A binder for this phage protein has to cover nonpolar side chains on a helix and nearby loops without leaving the polar groups among them short of partners. Exposed backbone, amide side chains and aspartates all lie close to the greasy surface, and each must give up water to be buried.

Target sequence: MKIKIEKEMNLPELIQWAWDNPKLSGNKRFYSNDVERNCCVTFDVDSILCNVTGYVSINDKFTVQEEI

Starting binder sequence: QYQLNLNGNSPALFEKQLPLFKKYGDPETIARIKRLSGGSKEEQKEAIELMAEIYEKMSDEDFEAALREISEAPEANRLVAQAYLLAQARRAKQ

Structure prediction before any mutation:
């Protein structure tokens, strides 16, 4: 049985993580943990290029899941 | 707290970053970034990597100035913004 862990990261960390983990990040949507912000970061299918809905702050936090 | 827009490919932001790129990078690298930026997705990835290496070399003052300019730009450049963010993650690990 694999164990899932959650990681919280800021925007720079998310961008680096997505490049390091293209299978987990490709074609995925990541929403800011601040529910009042309507911002979403997406990565293309190969996780090379990224887009945002609206504006993001460098300090926004995102939660990702990893398996150990 | 700076806000970023990654939805665009405007050369105007790249041109505004050029003085800092010239201070920390050599002319051949900058020319290569320009060529790669207009290329395939793999070439754009290399352009992002080269710009991130330049951003990593910057002083803290210049690195913050670069962010201010990216945040305040009226038109975005995705490759510049991604390169800056990668460099920030890498600098934080030092």
């Amino acid at each position: 049985m694999k164990i899932k862990i959650e990681k919280e990261m800021n925007l720079p960390e998310l961008i680096q993580w997505a490049w390091d983990n293209p299978k987990l990040s490709g074609n995925k949507r990541f929403y800011s943990n601040d529910v009042e912000r309507n911002c979403c970061v997406t990565f293309d299918v190969d996780s090379i290029l990224c887009n945002v809905t609206g504006y993001v702050s460098i300090n926004d936090k995102f939660t990702v899941q990893e398996e150990i | 707290q700076y806000q970023l827009n990654l939805n665009g490919n405007s050369p105007a932001l790249f041109e505004k970053q050029l003085p800092l790129f010239k201070k920390y990078g050599d002319p051949e690298t900058i020319a290569r970034i320009k060529r790669l930026s207009g290329g395939s997705k793999e070439e754009q990835k290399e352009a992002i990597e080269l710009m991130a290496e330049i951003y990593e070399k910057m002083s803290d003052e210049d690195f913050e100035a670069a962010l201010r300019e990216i945040s305040e730009a009226p038109e975005a450049n995705r490759l510049v913004a991604q390169a800056y963010l990668l460099a920030q993650a890498r600098r934080a690990k030092q």

The 94-residue binder starts with its N-terminal loop along target V52 to I58, helix 3 beside target W19 and D44 to L49, and helix 5 across the target helix carrying L11 to W19. All structures and outcomes here are computed predictions, with no affinity measured. Each candidate is made from the best design so far, called the baseline. Residues belong to the binder unless marked as the target's.

## Candidate 1: L4A

If L4A were made, binding would probably be compromised. L4, in the N-terminal loop, forms a backbone hydrogen bond with target V56, whereas alanine only grazes target L11 and V56. L6 gains target C50, but N5 loses target Y55, and L67 and L85 lose target I58. Alanine has the same backbone groups, so the leucine side chain may be what holds the loop in place.

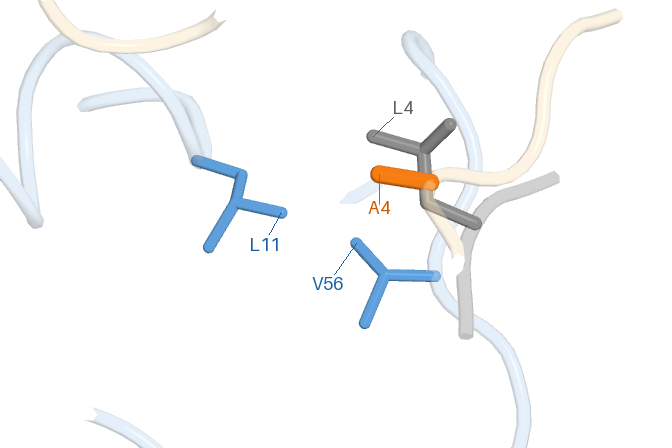
L4A near target L11 and V56, with the old side chain gray, the new one orange and target residues blue. Throughout, dashed lines are the polar contacts of just the one model drawn; a bond that most other predictions lack is treated as absent in the text.

## Candidate 2: L86Y

The binder with L86Y is predicted to underperform the baseline. On helix 5, leucine rests against target I15, Q16 and W19. Tyrosine keeps the latter pair but leaves target I15, while R90 loses its hydrogen bond to target Q16 and Q1 draws back from target S57. The long, flat ring probably fits this hollow less well than a branched chain.

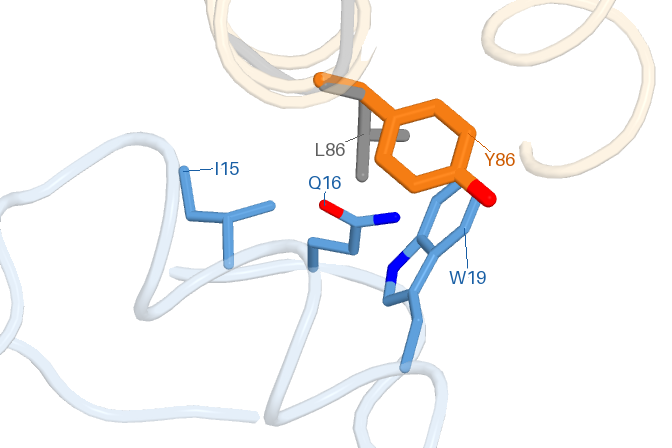
L86Y with target I15, Q16 and W19.

## Candidate 3: L79M

The entry for L79M reads: likely on par with the baseline. Either side chain at this helix 5 position only brushes target L49, so exchanging one nonpolar group for another plausibly buries little new surface. Q1 loses its contacts with target S57 at no evident cost. L79 stays.

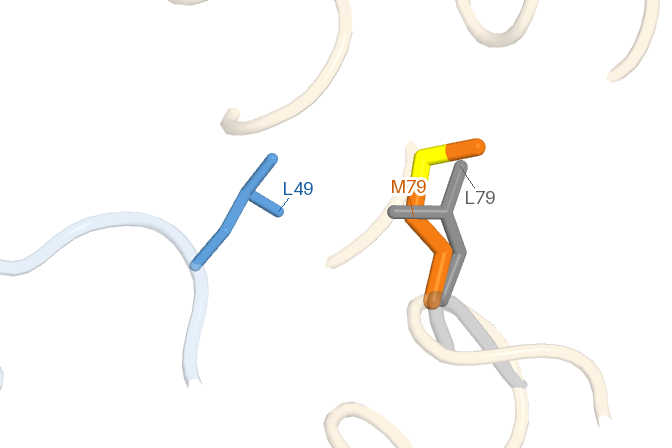
L79M beside target L49.

## Candidate 4: Q88K

The predicted effect of Q88K on binding is an improvement over the baseline. Glutamine and lysine both lie against target P12 and I58 from helix 5, and no new salt bridge appears. The contacts do not explain the gain. Q88K is carried forward into the new baseline.

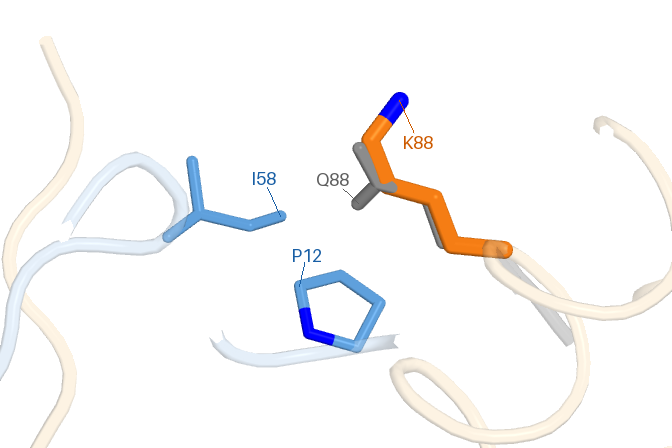
Q88K with target P12 and I58.

## Candidate 5: L79K and L85F

L79K and L85F together likely make a poorer binder than the baseline. Position 79 still just skims target L49, and F85 meets the same target residues as leucine: L11, P12, I15 and I58. Elsewhere, K41 loses its salt bridge to target D44 and L67 loses target I58. The larger ring may shift helix 5, but its effect cannot be separated from that of the added charge.

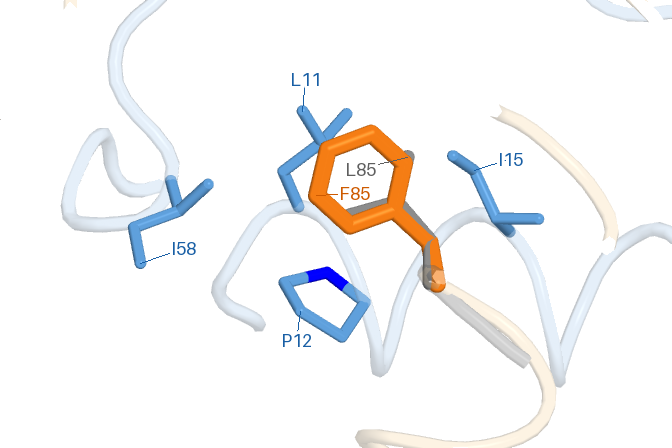
L85F among target L11, P12, I15 and I58.

## Candidate 6: Q1L and N7L

With Q1L and N7L, binding would probably be weakened. In the N-terminal loop, Q1 hydrogen-bonds to target S57 and N7 to the backbone of target V52. Leucine side chains cannot do this: L1 finds no lasting partner, and L7 only grazes target N51. Candidate 3 tolerates losing the Q1 bond, which casts suspicion on N7L without isolating it.

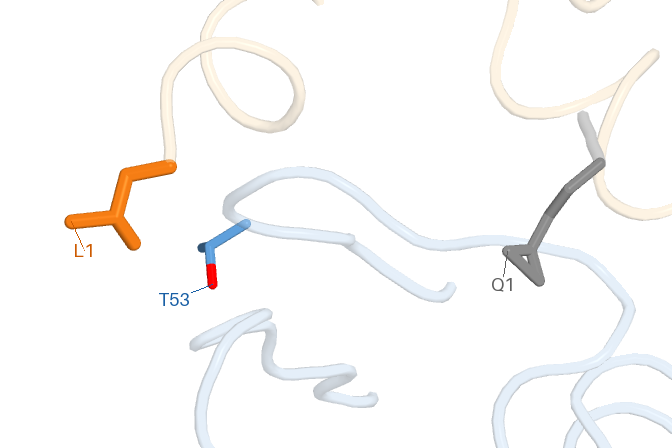
Q1L near target T53, with the old binder overlaid on the new pose.

## Candidate 7: K45Y

The K45Y binder is expected to fall short of the baseline. From helix 3, lysine lies against target W19 and I48, while tyrosine keeps only the isoleucine. The salt bridge from K41 to target D44 and the bond from R78 to the target C50 backbone also disappear. A flexible chain seems to follow the tryptophan surface better than this rigid ring.

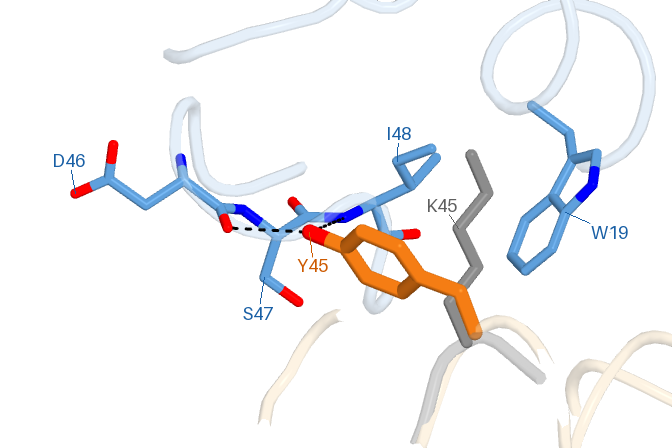
K45Y with target W19, D46, S47 and I48.

## Candidate 8: Q1N and K88A

Q1N with K88A is logged as likely level with the baseline. The terminal asparagine hydrogen-bonds to target S57 and adds target N59. On helix 5, alanine keeps target P12 but no longer reaches target I58. A gain may offset a loss, or both changes may be minor. Neither is kept.

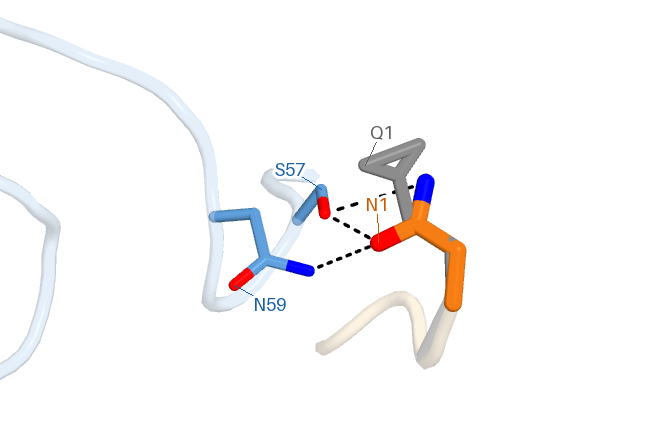
Q1N with target S57 and N59.

## Candidate 9: Q1N

Judged against the baseline, Q1N alone has a neutral predicted effect. The shorter amide bonds to target N59 in place of target S57, probably an even exchange at the chain's end. This suggests that K88A also costs little in candidate 8, leaving the benefit of lysine unexplained. Q1 stays.

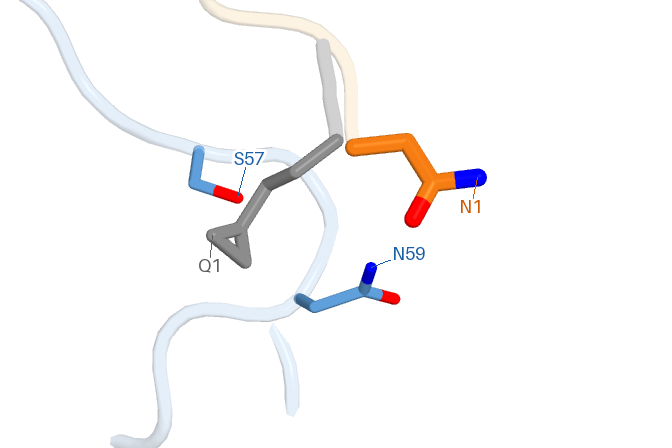
Q1N on its own, beside target S57 and N59.

## Candidate 10: R78E and Y84I

R78E and Y84I, both in helix 5, likely give a far poorer binder than the baseline. R78 lies along target L49 and hydrogen-bonds to target N51 and the target C50 backbone. Glutamate retains only a faint touch on target L49, and I84 loses the tyrosine's marginal contact with target I58. K41 also loses its salt bridge to target D46, though Y2 gains target I58 and L6 gains target C50. A carboxylate cannot donate hydrogen bonds as arginine does, making R78E the likelier cause, but it is not tested alone.

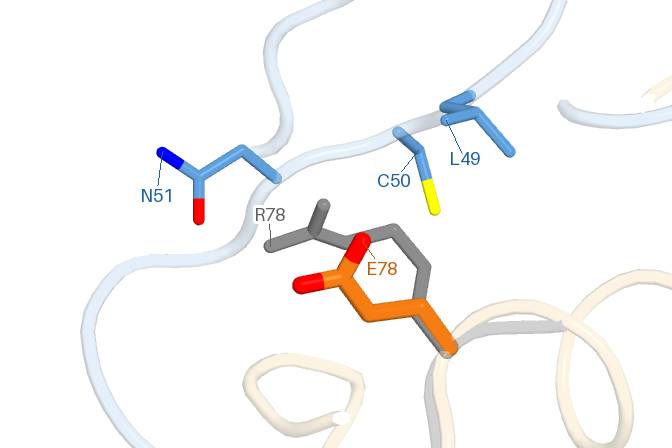
R78E with target L49, C50 and N51.

## Candidate 11: K41M and L67T

Making K41M and L67T would probably impair binding. Methionine on helix 3 still touches target I48 and L49 but cannot form the lysine's salt bridges to target D44 and D46. On helix 4, the smaller threonine hardly reaches target I58. Y2, L4 and Y84 move against that isoleucine as L85 leaves it, and R78 loses its bond to the target C50 backbone. Lost charge pairing and lost nonpolar cover could each contribute.

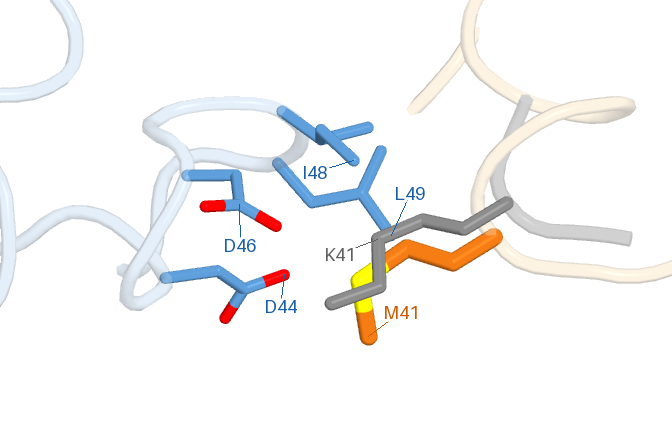
K41M with target D44, D46, I48 and L49.

## Candidate 12: R78Q and Q82L

The binder with R78Q and Q82L is predicted to outbind the baseline. On helix 5, Q78 gives up the arginine's bond to target N51 but keeps the one to the target C50 backbone, and lies against target L49 and C50. L82 trades the glutamine's bonds to the backbone of target I48 and C50 for nonpolar contact with target I15, while keeping target L49. Burying leucine while a neighboring amide still satisfies the backbone may explain the gain, though the credit belongs to the pair. Both mutations enter the baseline.

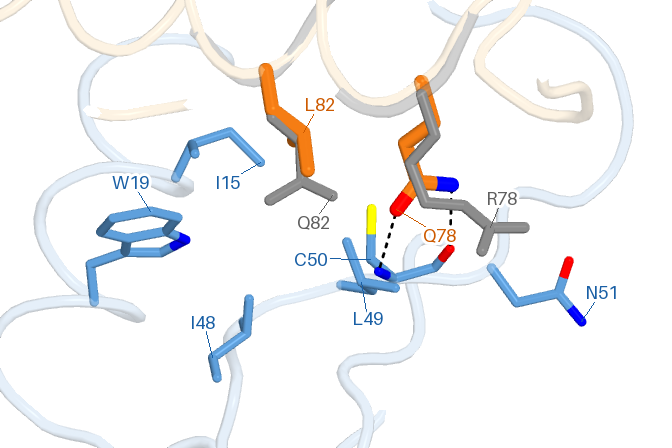
Q82L and R78Q with target I15, W19, I48, L49, C50 and N51.

## Candidate 13: E15F

For E15F, the expected result is binding on par with the baseline. Neither glutamate nor phenylalanine at this helix 1 position holds a contact with the target, so the ring has no target surface to cover. N7 gains contact with target V52 without apparent benefit. E15 stays.

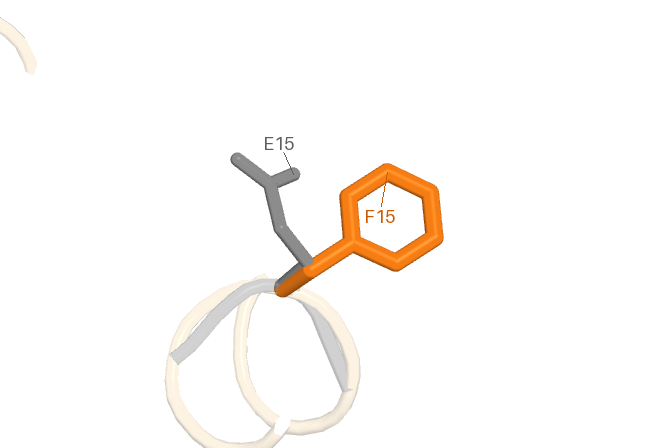
E15F, with no target residue close enough to draw.

## Candidate 14: I30V

The computed effect of I30V on binding is neutral. This helix 2 position lies away from the interface before and after, and removing a methyl group presumably leaves the binding surface intact. The baseline is unchanged.

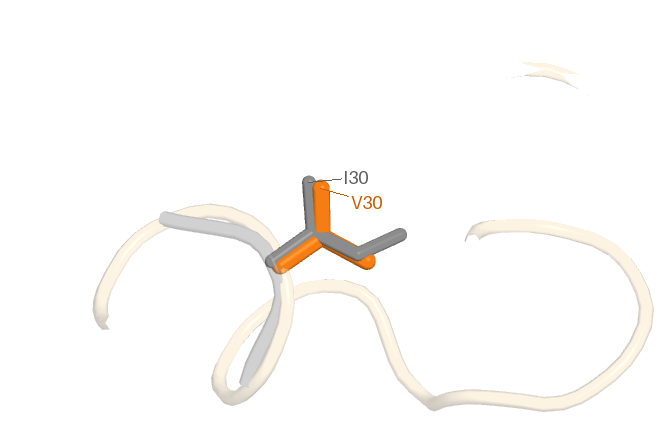
I30V, with no target residue near enough to show.

## Candidate 15: Y2L and K88M

Y2L plus K88M is likely on par with the baseline. In the loop, Y2's backbone hydrogen bond with target I58 gives way to glancing contacts with target V56, S57 and I58, and L85 also loses target I58. Methionine covers target P12 and I58 as lysine does, suggesting that position 88 need not be charged, unless the mutations compensate for each other. Neither is kept.

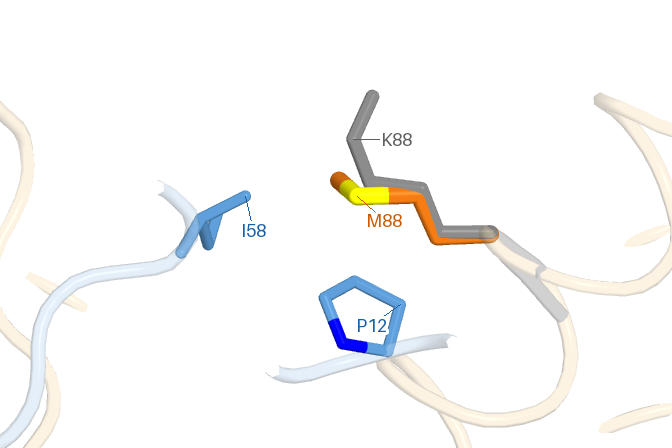
K88M with target P12 and I58.

## Candidate 16: Q1N

If Q1N were made in the current baseline, binding would probably be untouched. Q1 now only skims target S57 and N59, and asparagine hydrogen-bonds to both. At an exposed terminus, such bonds may do little more than replace those to water. Q1 again stays.

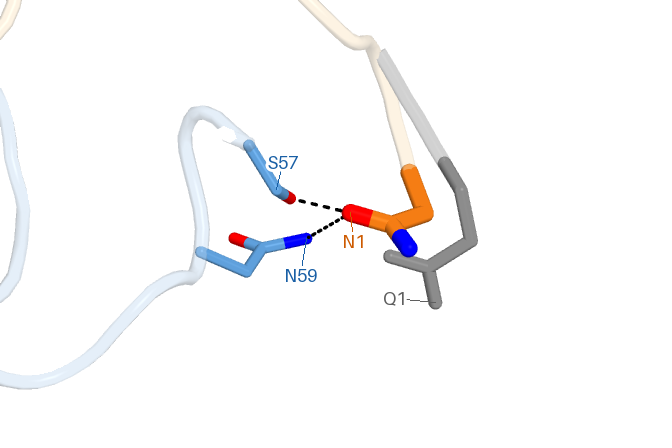
Q1N in this baseline, near target S57 and N59.

## Candidate 17: K22E

The binder with K22E is predicted to match the baseline. Neither residue at this helix 1 position keeps contact with the target, so the reversed charge is probably too remote to matter. K22 stays.

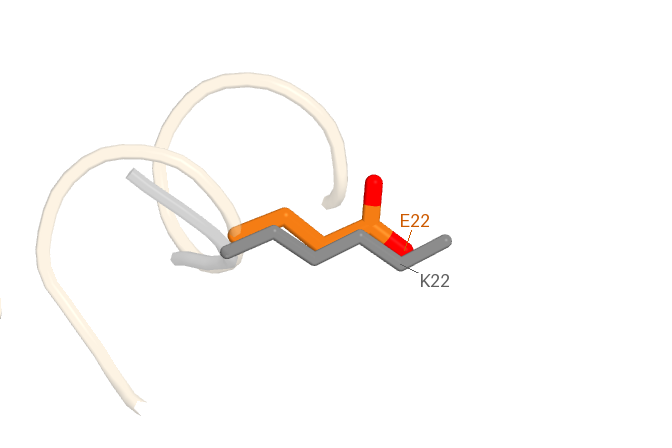
K22E, with no target residue within drawing range.

## Candidate 18: Q3N and E42K

The entry for Q3N with E42K reads: likely no tighter or looser than the baseline. In the loop, N3 keeps the glutamine's contact with target Y55 and adds a hydrogen bond to target R37. On helix 3, E42K removes a negative charge near target D46, but the lysine finds no stable partner. Both look chemically favorable, though water may mute their effects. Neither is kept.

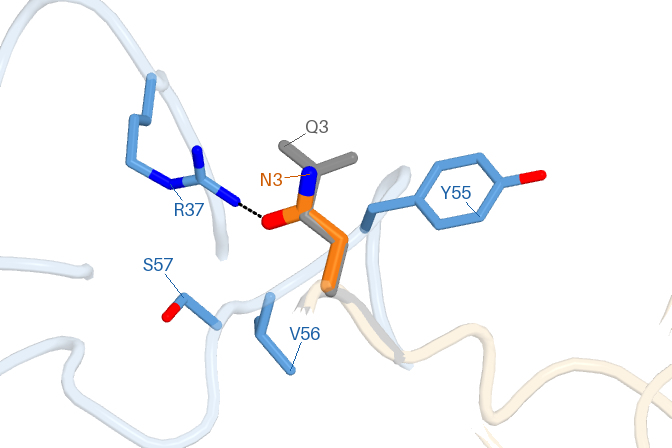
Q3N with target R37, Y55, V56 and S57.

## Candidate 19: Y2E and L82F

Relative to the baseline, the predicted effect of Y2E with L82F is a large reduction in binding. The loop's backbone pairing between Y2 and target I58 is replaced by a backbone hydrogen bond from E2 to target S57. F82 adds target W19 and I48 to the leucine's contacts with target I15 and L49, while K88 loses target I58. The ring may wedge helix 5 outward, or the acid may unsettle the loop, and this pair cannot distinguish the two. Both are dropped.

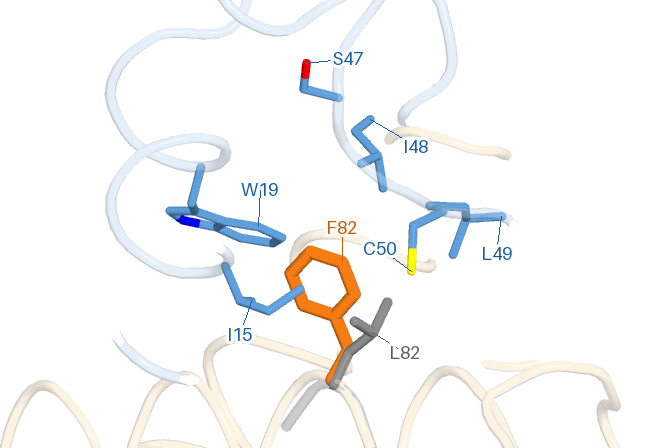
L82F with target I15, W19, S47, I48, L49 and C50.

## What the target wants

The best design is candidate 12, carrying R78Q, Q82L and Q88K. It is predicted to bind far better than the start, with a confidently modelled interface.

Final binder sequence: QYQLNLNGNSPALFEKQLPLFKKYGDPETIARIKRLSGGSKEEQKEAIELMAEIYEKMSDEDFEAALREISEAPEANQLVALAYLLAKARRAKQ

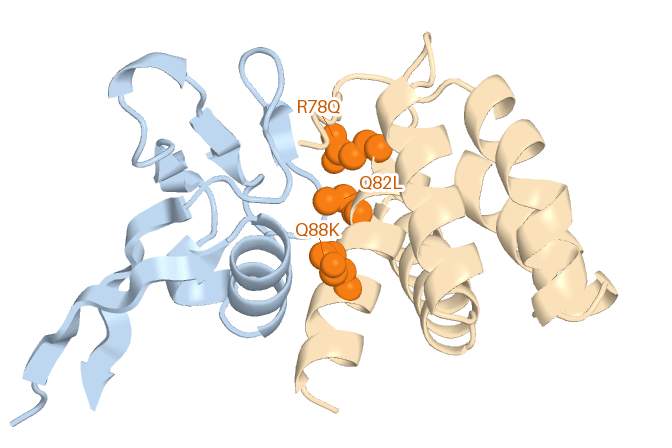
The final complex, with the target pale blue, the binder pale orange and side chains that differ from the start as orange spheres.

The predictions favor leucines at 82, 85 and 86 on helix 5, covering target I15 and the surrounding L11, P12, W19 and L49. Beside them, they favor a hydrogen-bond donor at 78 for the target C50 backbone, with Q78 and L82 supported as a pair. R90 bonds to target Q16. At 88, lysine is preferred to glutamine, although candidates containing alanine or methionine keep pace.

The N-terminal loop is best kept along the target backbone, with Y2 paired to target I58, a full-sized leucine at 4 by target V56, and the N7 amide bonded to target V52. On helix 3, the models favor a positive charge at 41 for target D44 and D46, and a flexible K45 joining binder I48 and E49 against target W19. L67 adds nonpolar cover for target I58.

The clearest things to avoid are alanine at 4 and tyrosine at 45 or 86. Phenylalanine at 82 or 85, acids at 2 or 78, and loss of the N7 amide or K41 charge are also suspect, though each appears only alongside another mutation. Extra hydrogen bonds at the loop's tip and changes away from the interface bring no predicted gain.